Q: The target is a plant-type serine-threonine protein kinase from Solanoideae.

Target sequence: MLRYLEVGNNPLSGVLPNSIGNLSSTIEKLYIGDAHINGLIPKKAIFNISSLEVINFSFNNLSGRIPTTTGLHLPNLKELYLGDNQLEGEIPLFITNASKLQTLALNDNSLKGNIPNNLGNLRELQILLLHSNQLTNEPREHELKFFNSLANCRMLRYLEVSNNPLTGILPNSIGNLSSTIEKLYIGEAHINGLIPKSIGNMSDLTSLSLHGNNLVGSIPSEIGKLKLQVHIPEAICHLSNLVQLFLDGNKLSGLIPECLGNLSMLKHLYLDSNKFSSKFPLSIWKMSGILYLSVSQNSIEGEVPSDIGGLKAIVELYLSSNHFSGMIPSTSGELQNLQSLDLSNNSFLAEFHYPLPT

Starting minibinder sequence: DFAIKYFMRAYKKQAEKYKEKYKDEFYILSDEELKELAEELQKNEGDYEKIDKIRQKYPIGNRHLLRRLEYRLFIFQPR

A model of the two together, with the target as the first chain:
């Protein structure tokens, strides 16, 4: 009895035939990825084979809509990959009838309409890839309320909704996303408003990207300034597992918080292309484990202190297009791992007297 | 492997843009070179120092693109 069919990575070319639905009722995994397939997804065919656990049609030239009944007859489906095609129309609401789904990949298509508010019914969902489509917010809504539904996905680890015209505000309830969430990507999504302090509740986050939005206000700092009796951290500096932080390309302003220097796991910090001002935090100059730091294209002022020698692991440092002043400390020559340094478009008084190592 | 192709497709979609931006600081990898790189990165999930040393073999433009896309290699659940 046929259980696995893999024909991907072949120059099959052509369309999915309606007869594909005649595959054995024992088939569990169907891989037709990167097979130069075009045309429509047949309405009746694949999506009525109840034994299917994995469907992968990714990396083809499929067009048209995802059939609206997709999910109704797929009780065993764990993984659905339709990414990197030319699919259009809306995400089918019946997808949540495939209640065993762990991975839903609809990325890199031309899907439109709202992200469904019922995706929280997918209680086993671990990976949700919706990026690079034309998905929007509900009409007349300012908040991105689909996050409220996704909070019910208690096993969610990877959420990517970047590069969609979502156009809305991050709800304060975003901090209710699963404690297991590791990667949250909401870049280039036309996000407005503030970074909610509740973002600090997602303590397992290792990567957070909000790049390329319209975020305003300041980076949420330590809760200690508010003298709250609740000791659960809600500020971004409480993301103690954070390795990557991408906040570049926004309208963030004010001070860069000193507490970011306490994030001992942090390797990638991108704050460039914002409206940050005043002096750069001394604590960040001392982050001995940071590899990549960019604060270019802000309004940061003050001098680069001799503490810059504390960036022992730094590989790339971008400070360009700010108001940095004074002399560049000789301790910058101690940065043995440095491969790229950009200090251009500032107010430094003198050139280097000691070249950096290459 | 889905994660490998997911990474490679994104890399190739942006390669011309990065080549234009970085010029001589961006090398357009062949499919074979890119696949080998992706497999090497995936083997070292969680070892940030080793991953950084792998990226350091390439010009600065490639390193910028790799850092933005390599997360794709690590989304796949063990089976």
């Amino acid at each position: 009895m046929l259980r696995y069919l893999e024909v991907g990575n072949n120059p099959l070319s052509g369309v999915l035939p309606n007869s594909i639905g005649n595959l054995s009722s024992t088939i569990e995994k169907l891989y037709i990825g990167d097979a130069h397939i075009n045309g429509l997804i047949p309405k009746k065919a694949i999506f009525n084979i109840s034994s299917l656990e994995v469907i992968n049609f990714s990396f083809n030239n499929l067009s048209g809509r995802i059939p609206t009944t997709t999910g109704l007859h797929l009780p065993n489906l764990k993984e659905l990959y339709l990414g990197d095609n030319q699919l259009e129309g809306e995400i089918p609401l019946f997808i949540t009838n495939a209640s065993k789904l762990q991975t839903l990949a609809l990325n890199d298509n031309s899907l439109k309409g709202n992200i469904p508010n019922n995706l929280g019914n997918l209680r086993e969902l671990q990976i949700l890839l919706l990026h690079s489509n034309q998905l929007t917010n509900e009409p007349r809504e300012h908040e991105l309320k689909f996050f409220n539904s996704l909070a019910n996905c208690r096993m969610l680890r990877y959420l990517e909704v970047s590069n969609n015209p979502l156009t809305g505000i991050l709800p304060n309830s975003i901090g209710n996303l699963s404690s297991t969430i590791e990667k949250l990507y909401i870049g280039e999504a036309h996000i407005n408003g503030l970074i909610p302090k509740s973002i600090g509740n997602m303590s397992d986050l290792t990567s957070l990207s909000l790049h390329g939005n319209n975020l305003v206000g300041s980076i949420p700092s330590e809760i200690g300034k508010l003298k709250l009796q609740v000791h659960i951290p809600e500020a971004i500096c409480h993301l103690s597992n954070l390795v990557q932080l991408f906040l570049d390309g926004n309208k963030l302003s004010g001070l860069i918080p000193e507490c970011l220097g306490n994030l001992s796991m942090l390797k990638h910090l991108y704050l460039d292309s914002n409206k940050f001002s005043s002096k750069f935090p001394l604590s960040i100059w001392k982050m001995s484990g940071i590899l990549y730091l960019s604060v270019s294209q802000n309004s940061i002022e003050g001098e680069v202190p001799s503490d810059i020698g504390g960036l022992k692991a730094i590989v790339e440092l971008y400070l360009s297009s700010n108001h940095f002043s004074g002399m560049i400390p000789s301790t910058s020559g101690e940065l043995q791992n440095l491969q790229s340094l950009d200090l251009s478009n500032n107010s430094f008084l003198a050139e280097f007297h000691y070249p950096l190592p290459t | 492997d889905f994660a490998i192709k997911y990474f490679m497709r994104a890399y190739k979609k942006q390669a011309e843009k990065y080549k234009e931006k970085y010029k001589d600081e961006f090398y357009i990898l062949s499919d074979e070179e890119l696949k080998e790189l992706a497999e090497e990165l995936q083997k070292n999930e969680g070892d940030y120092e080793k991953i950084d040393k792998i990226r350091q073999k390439y010009p600065i433009g490639n390193r910028h693109l790799l850092r933005r896309l390599e997360y794709r290699l690590f989304i796949f659940q063990p089976r």

A: Every structure and effect described here is a computed prediction, not a measurement.

Q: What does F74E/I75V do to the binder?

A: Predicted binding is weaker. F74 has no steady contact, whereas E74 forms a salt bridge with target K183. V75 keeps isoleucine's packing against target Y158 and adds I127. Despite these additions, binder F2 loses target L129, and neither mutation can be singled out.

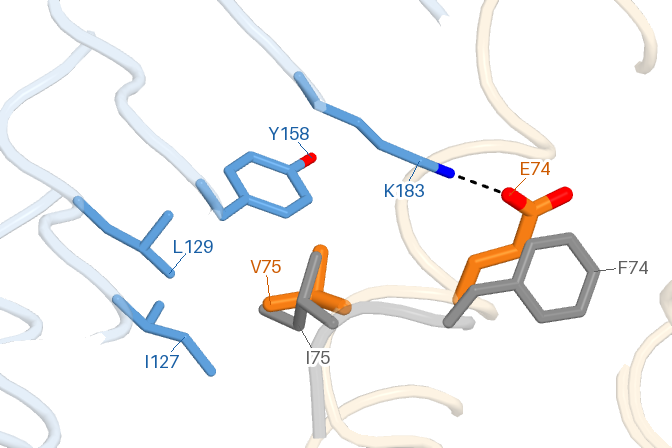
F74E/I75V near target I127, Y158 and K183, with old side chains gray, new ones orange and target residues blue. In every panel, a dashed line is a polar contact in that particular model; the text goes by what most predictions agree on, which may be fewer bonds.

Q: What about R9K/I75P?

A: The predicted effect is negative. In helix 1, R9 pairs with target D34 and hydrogen-bonds to the backbone of F59. Lysine, with fewer hydrogen-bond donors, gives up both and pairs with target D84. P75 still rests on target Y158, so the lost bonds are a plausible cause.

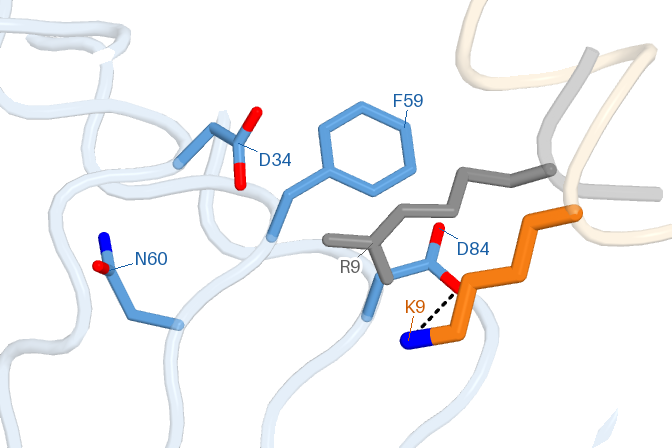
R9K with target D34, F59 and D84.

Q: And I60K/H64D/I75V?

A: This mutant is expected to reduce affinity. In helix 4, H64 packs against and hydrogen-bonds to target Y318, while D64 finds no steady partner. Residue 60 moves from target E316 to Y318, and V75 again adds I127. The starting sequence remains the working design.

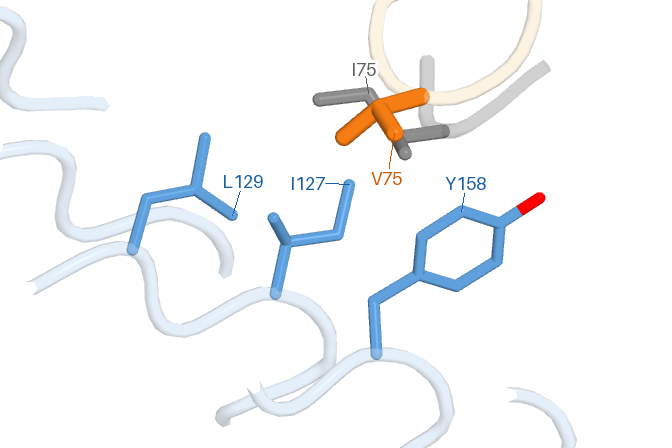
I75V with target I127, L129 and Y158.

Q: How does Q56Y/I60L/Y71R fare?

A: It is predicted to be tolerated, without gain, and is not kept. R71 replaces tyrosine's hydrogen bond to target E160 with a salt bridge and still lies against Y185. Y56 trades a hydrogen bond to target Q339 for one to E316, while L60 only grazes E316. These exchanges may cancel.

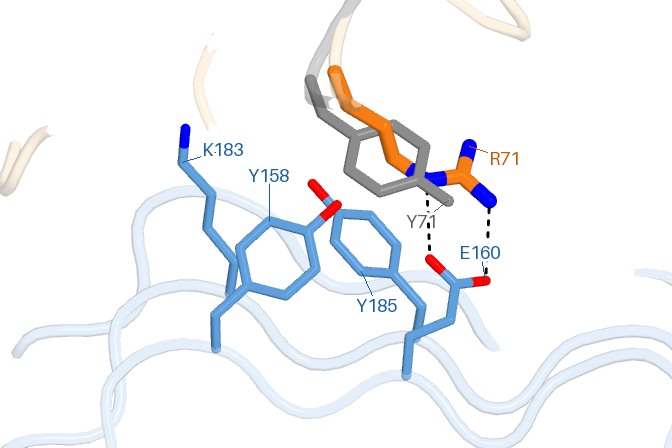
Y71R with target Y158, E160 and Y185.

Q: What happens with R9Y/Y71R/R72L?

A: There is a large predicted loss. The binder cannot be placed reliably, so its new contacts are unknown. The mutations remove R9's charge beside target D34 and R72's near target D108. Since Y71R is tolerated in the previous mutant, suspicion leans toward the other two.

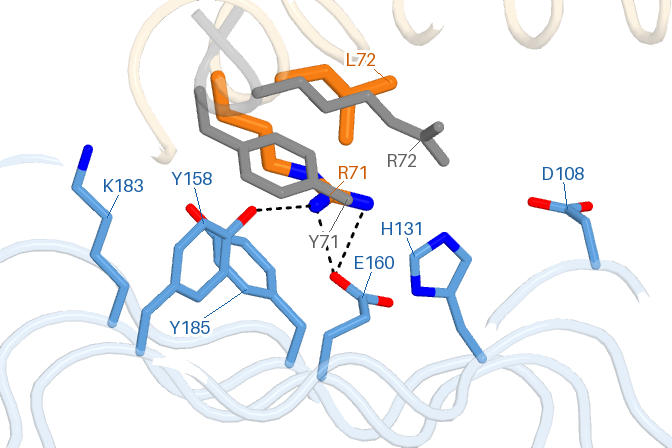
Y71R/R72L with target D108, H131, E160 and Y185.

Q: What is the effect of D52M/Q56Y/R67W?

A: It is predicted to be damaging. W67 stays against target H268 and Y292 but loses arginine's salt bridge to E316 and hydrogen bond to Y270. In helix 3, M52 gives up the hydrogen bond to target Y292, and Y56 the one to Q339. Packing alone seems a poor substitute for these polar links together.

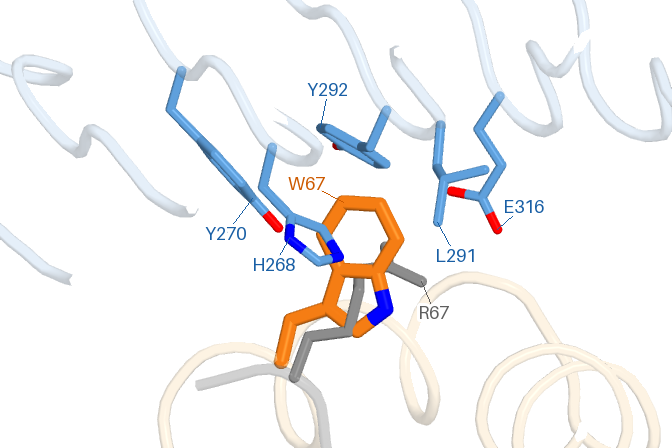
R67W with target H268, Y270, Y292 and E316.

Q: How about R9H/Q77S/P78K?

A: The predicted effect is positive, and this becomes the working design. H9 stays against target F59 and holds D34 by a hydrogen bond in place of a salt bridge. In the tail, S77 turns a glancing contact with target R157 into a backbone hydrogen bond, and K78 brushes the same residue. Removing proline may let the tail settle, though the credit cannot be divided.

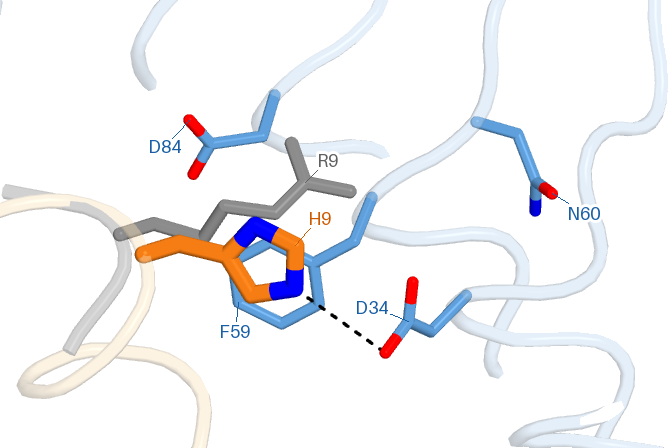
R9H with target D34, F59 and D84.

Q: What does K5Y/R79K do?

A: Predicted binding is essentially unchanged, so neither mutation is kept. Y5 replaces lysine's hydrogen bond to target N9 with packing and stays against F59, suggesting that a ring also fits here. Residue 79 only skims target E182 either way.

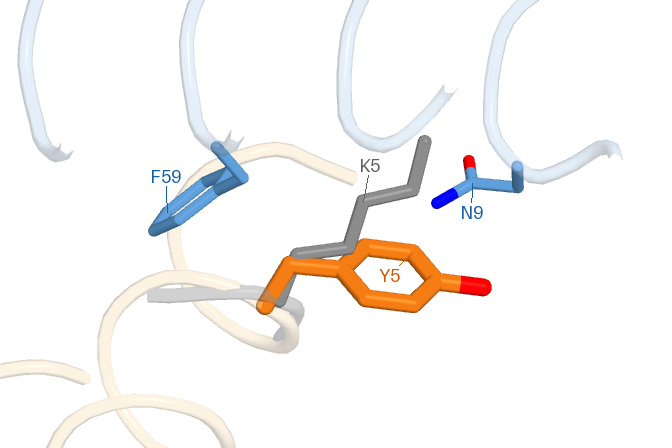
K5Y with target N9 and F59.

Q: And D52R/Q56T/R79M?

A: The result is a predicted loss. R52 abandons aspartate's packing on target L291 and hydrogen bond to Y292, and lies against V315. T56 rests on target Q339, and M79 remains peripheral. As with D52M, losing the Y292 bond may contribute.

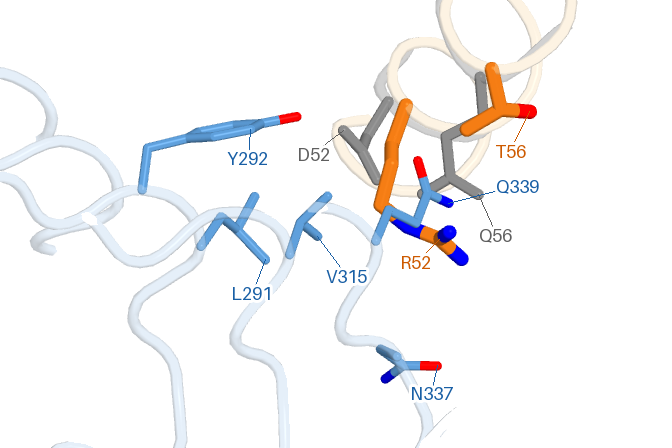
D52R/Q56T with target L291, Y292, V315 and Q339.

Q: What comes of Y6F/K13V/I75M?

A: Predicted binding is much weaker, with no dependable placement of the binder. Phenylalanine lacks the hydroxyl with which Y6 can bond to target H131, and valine cannot make K13's salt bridges to target D84 and D108. Stripping these polar anchors from helix 1 is a likely cause, though M75, replacing a contact with target Y158, may share the blame.

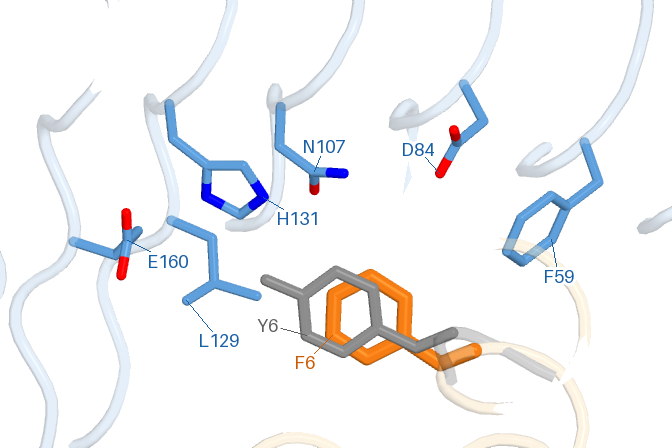
Y6F with target L129, H131 and E160.

Q: How does R67K/R79E compare?

A: The predicted effect is neutral, and the working design stands. Lysine preserves the positive charge and long chain, so it keeps the salt bridge to target E316 and packing on Y292. E79 loses only a faint contact with target E182, although binder S77 also releases target R157.

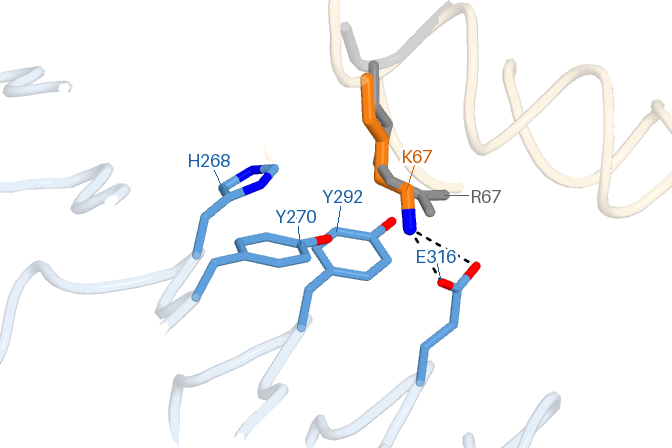
R67K with target H268, Y292 and E316.

Q: What about Q56T/R67H?

A: This is predicted to be tolerated, but is not carried forward. T56 settles against target Q339. H67 packs against target H268 and Y292 without the E316 salt bridge. Binder R63 takes over that pairing and binder R68 pairs with target D248, which may compensate.

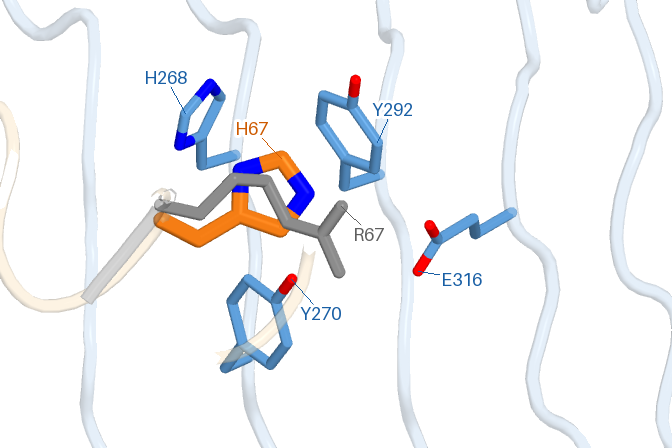
R67H with target H268, Y292 and E316.

Q: What does Y6V/Y71N do?

A: It is expected to reduce affinity. The short V6 leaves target L129 and H131 for F59. N71 hydrogen-bonds to target K183, Y185 and Q244, but loses tyrosine's contacts with Y158 and E160. New hydrogen bonds apparently do not repay the removal of both rings.

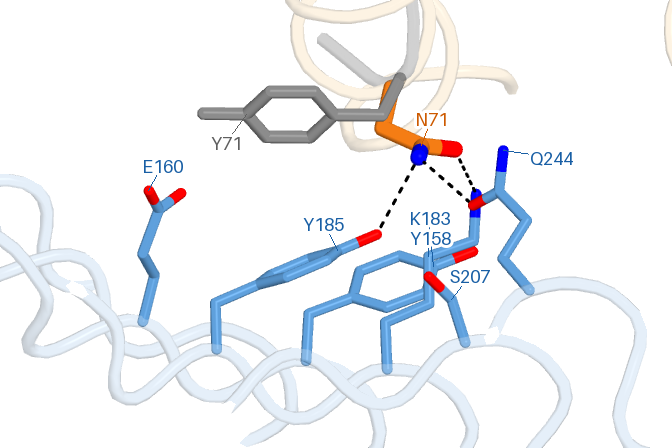
Y71N with target Y158, E160, K183, Y185 and Q244.

Q: And H64D/I75V?

A: It brings a large predicted gain and becomes the working design. D64 exchanges histidine's hydrogen bonds to target E316 and Y318 for one to Y270, and binder R63 now pairs with E316. V75 adds target I127 to Y158. Binder D52 and R55 both lose their bonds to target Y292, so those are evidently dispensable here.

The same pair gives a predicted loss alongside I60K in the starting sequence. Either K60 is harmful or the pair depends on R9H/Q77S/P78K.

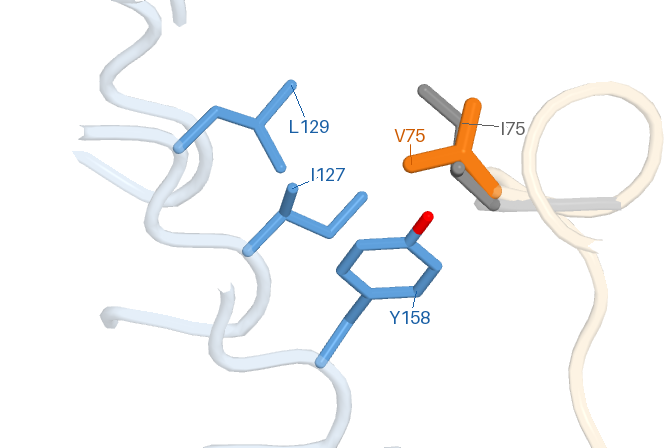
I75V with target I127, L129 and Y158.

Q: What is the outcome of E49V/Y71H?

A: Predicted binding is stronger, and both mutations join the working design. H71 keeps tyrosine's packing against target Y158, K183 and Y185 and its hydrogen bond to E160, while adding bonds to Y158 and Y185. A compact ring that can donate and accept hydrogen bonds seems to suit this aromatic, polar patch. Binder R72 also pairs with target E160. Residue 49 has no steady contact before or after, so contacts cannot explain any part it plays.

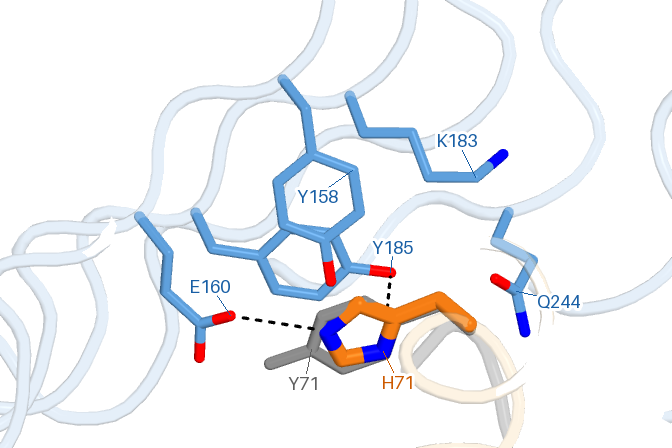
Y71H with target Y158, E160, K183 and Y185.

Q: How does R63W/R79K fare?

A: It is predicted to be damaging. W63 lies against target E316 and Q339 but loses arginine's salt bridge and hydrogen bond to them. K79 keeps the backbone bond to target E182, and R79K appears in an earlier neutral mutant, so R63W is the likelier cause.

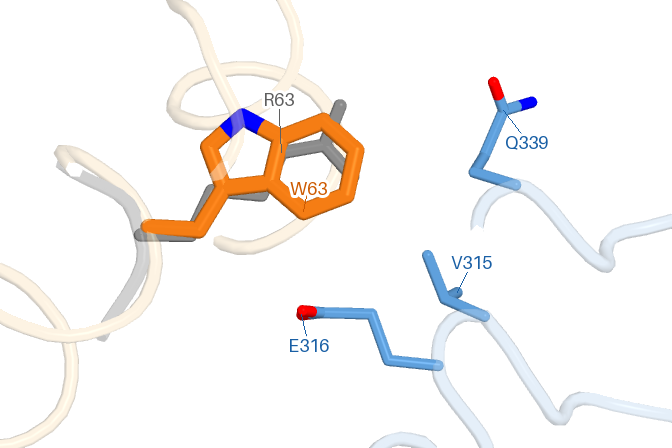
R63W with target V315, E316 and Q339.

Q: Which design is best overall?

A: The one carrying R9H/E49V/H64D/Y71H/I75V/Q77S/P78K, whose predicted binding is much stronger than at the start.

Final sequence: DFAIKYFMHAYKKQAEKYKEKYKDEFYILSDEELKELAEELQKNEGDYVKIDKIRQKYPIGNRDLLRRLEHRLFVFSKR

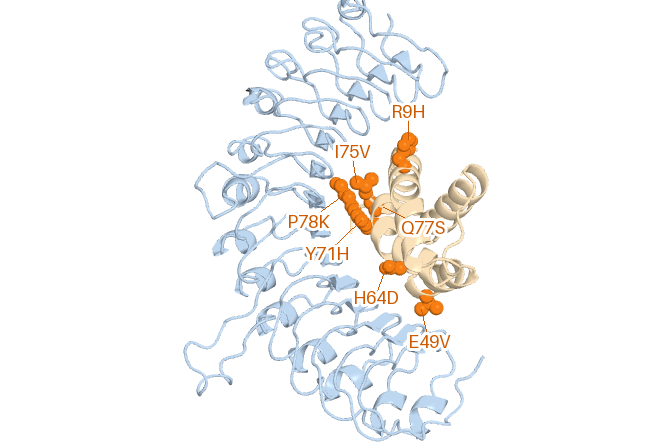
The final complex, with the target pale blue, the binder pale orange and changed side chains as orange spheres.

Q: What does this target want from a binder?

A: In helix 1, the predictions favor tyrosine at 6 against target L129 and H131, lysine at 13 for target D84 and D108, and histidine or arginine at 9 beside target F59.

In helix 4, they favor arginine at 63 for target E316, aspartate at 64 for Y270, and histidine at 71 among Y158, E160 and Y185. Position 67, against target Y292, accepts arginine, lysine or histidine, and binder R68 and R72 meet the acidic target residues D248 and E160.

In the tail, they favor valine at 75 against target I127 and Y158, with the backbone at 77 bonding to target R157. Positions 5, 56 and 79 look permissive.

They disfavor mutants that strip polar anchors from 6 and 13, put tryptophan at 63 or 67, or replace D52 with a long side chain. These preferences all come from combined mutations, so each may depend on its surroundings.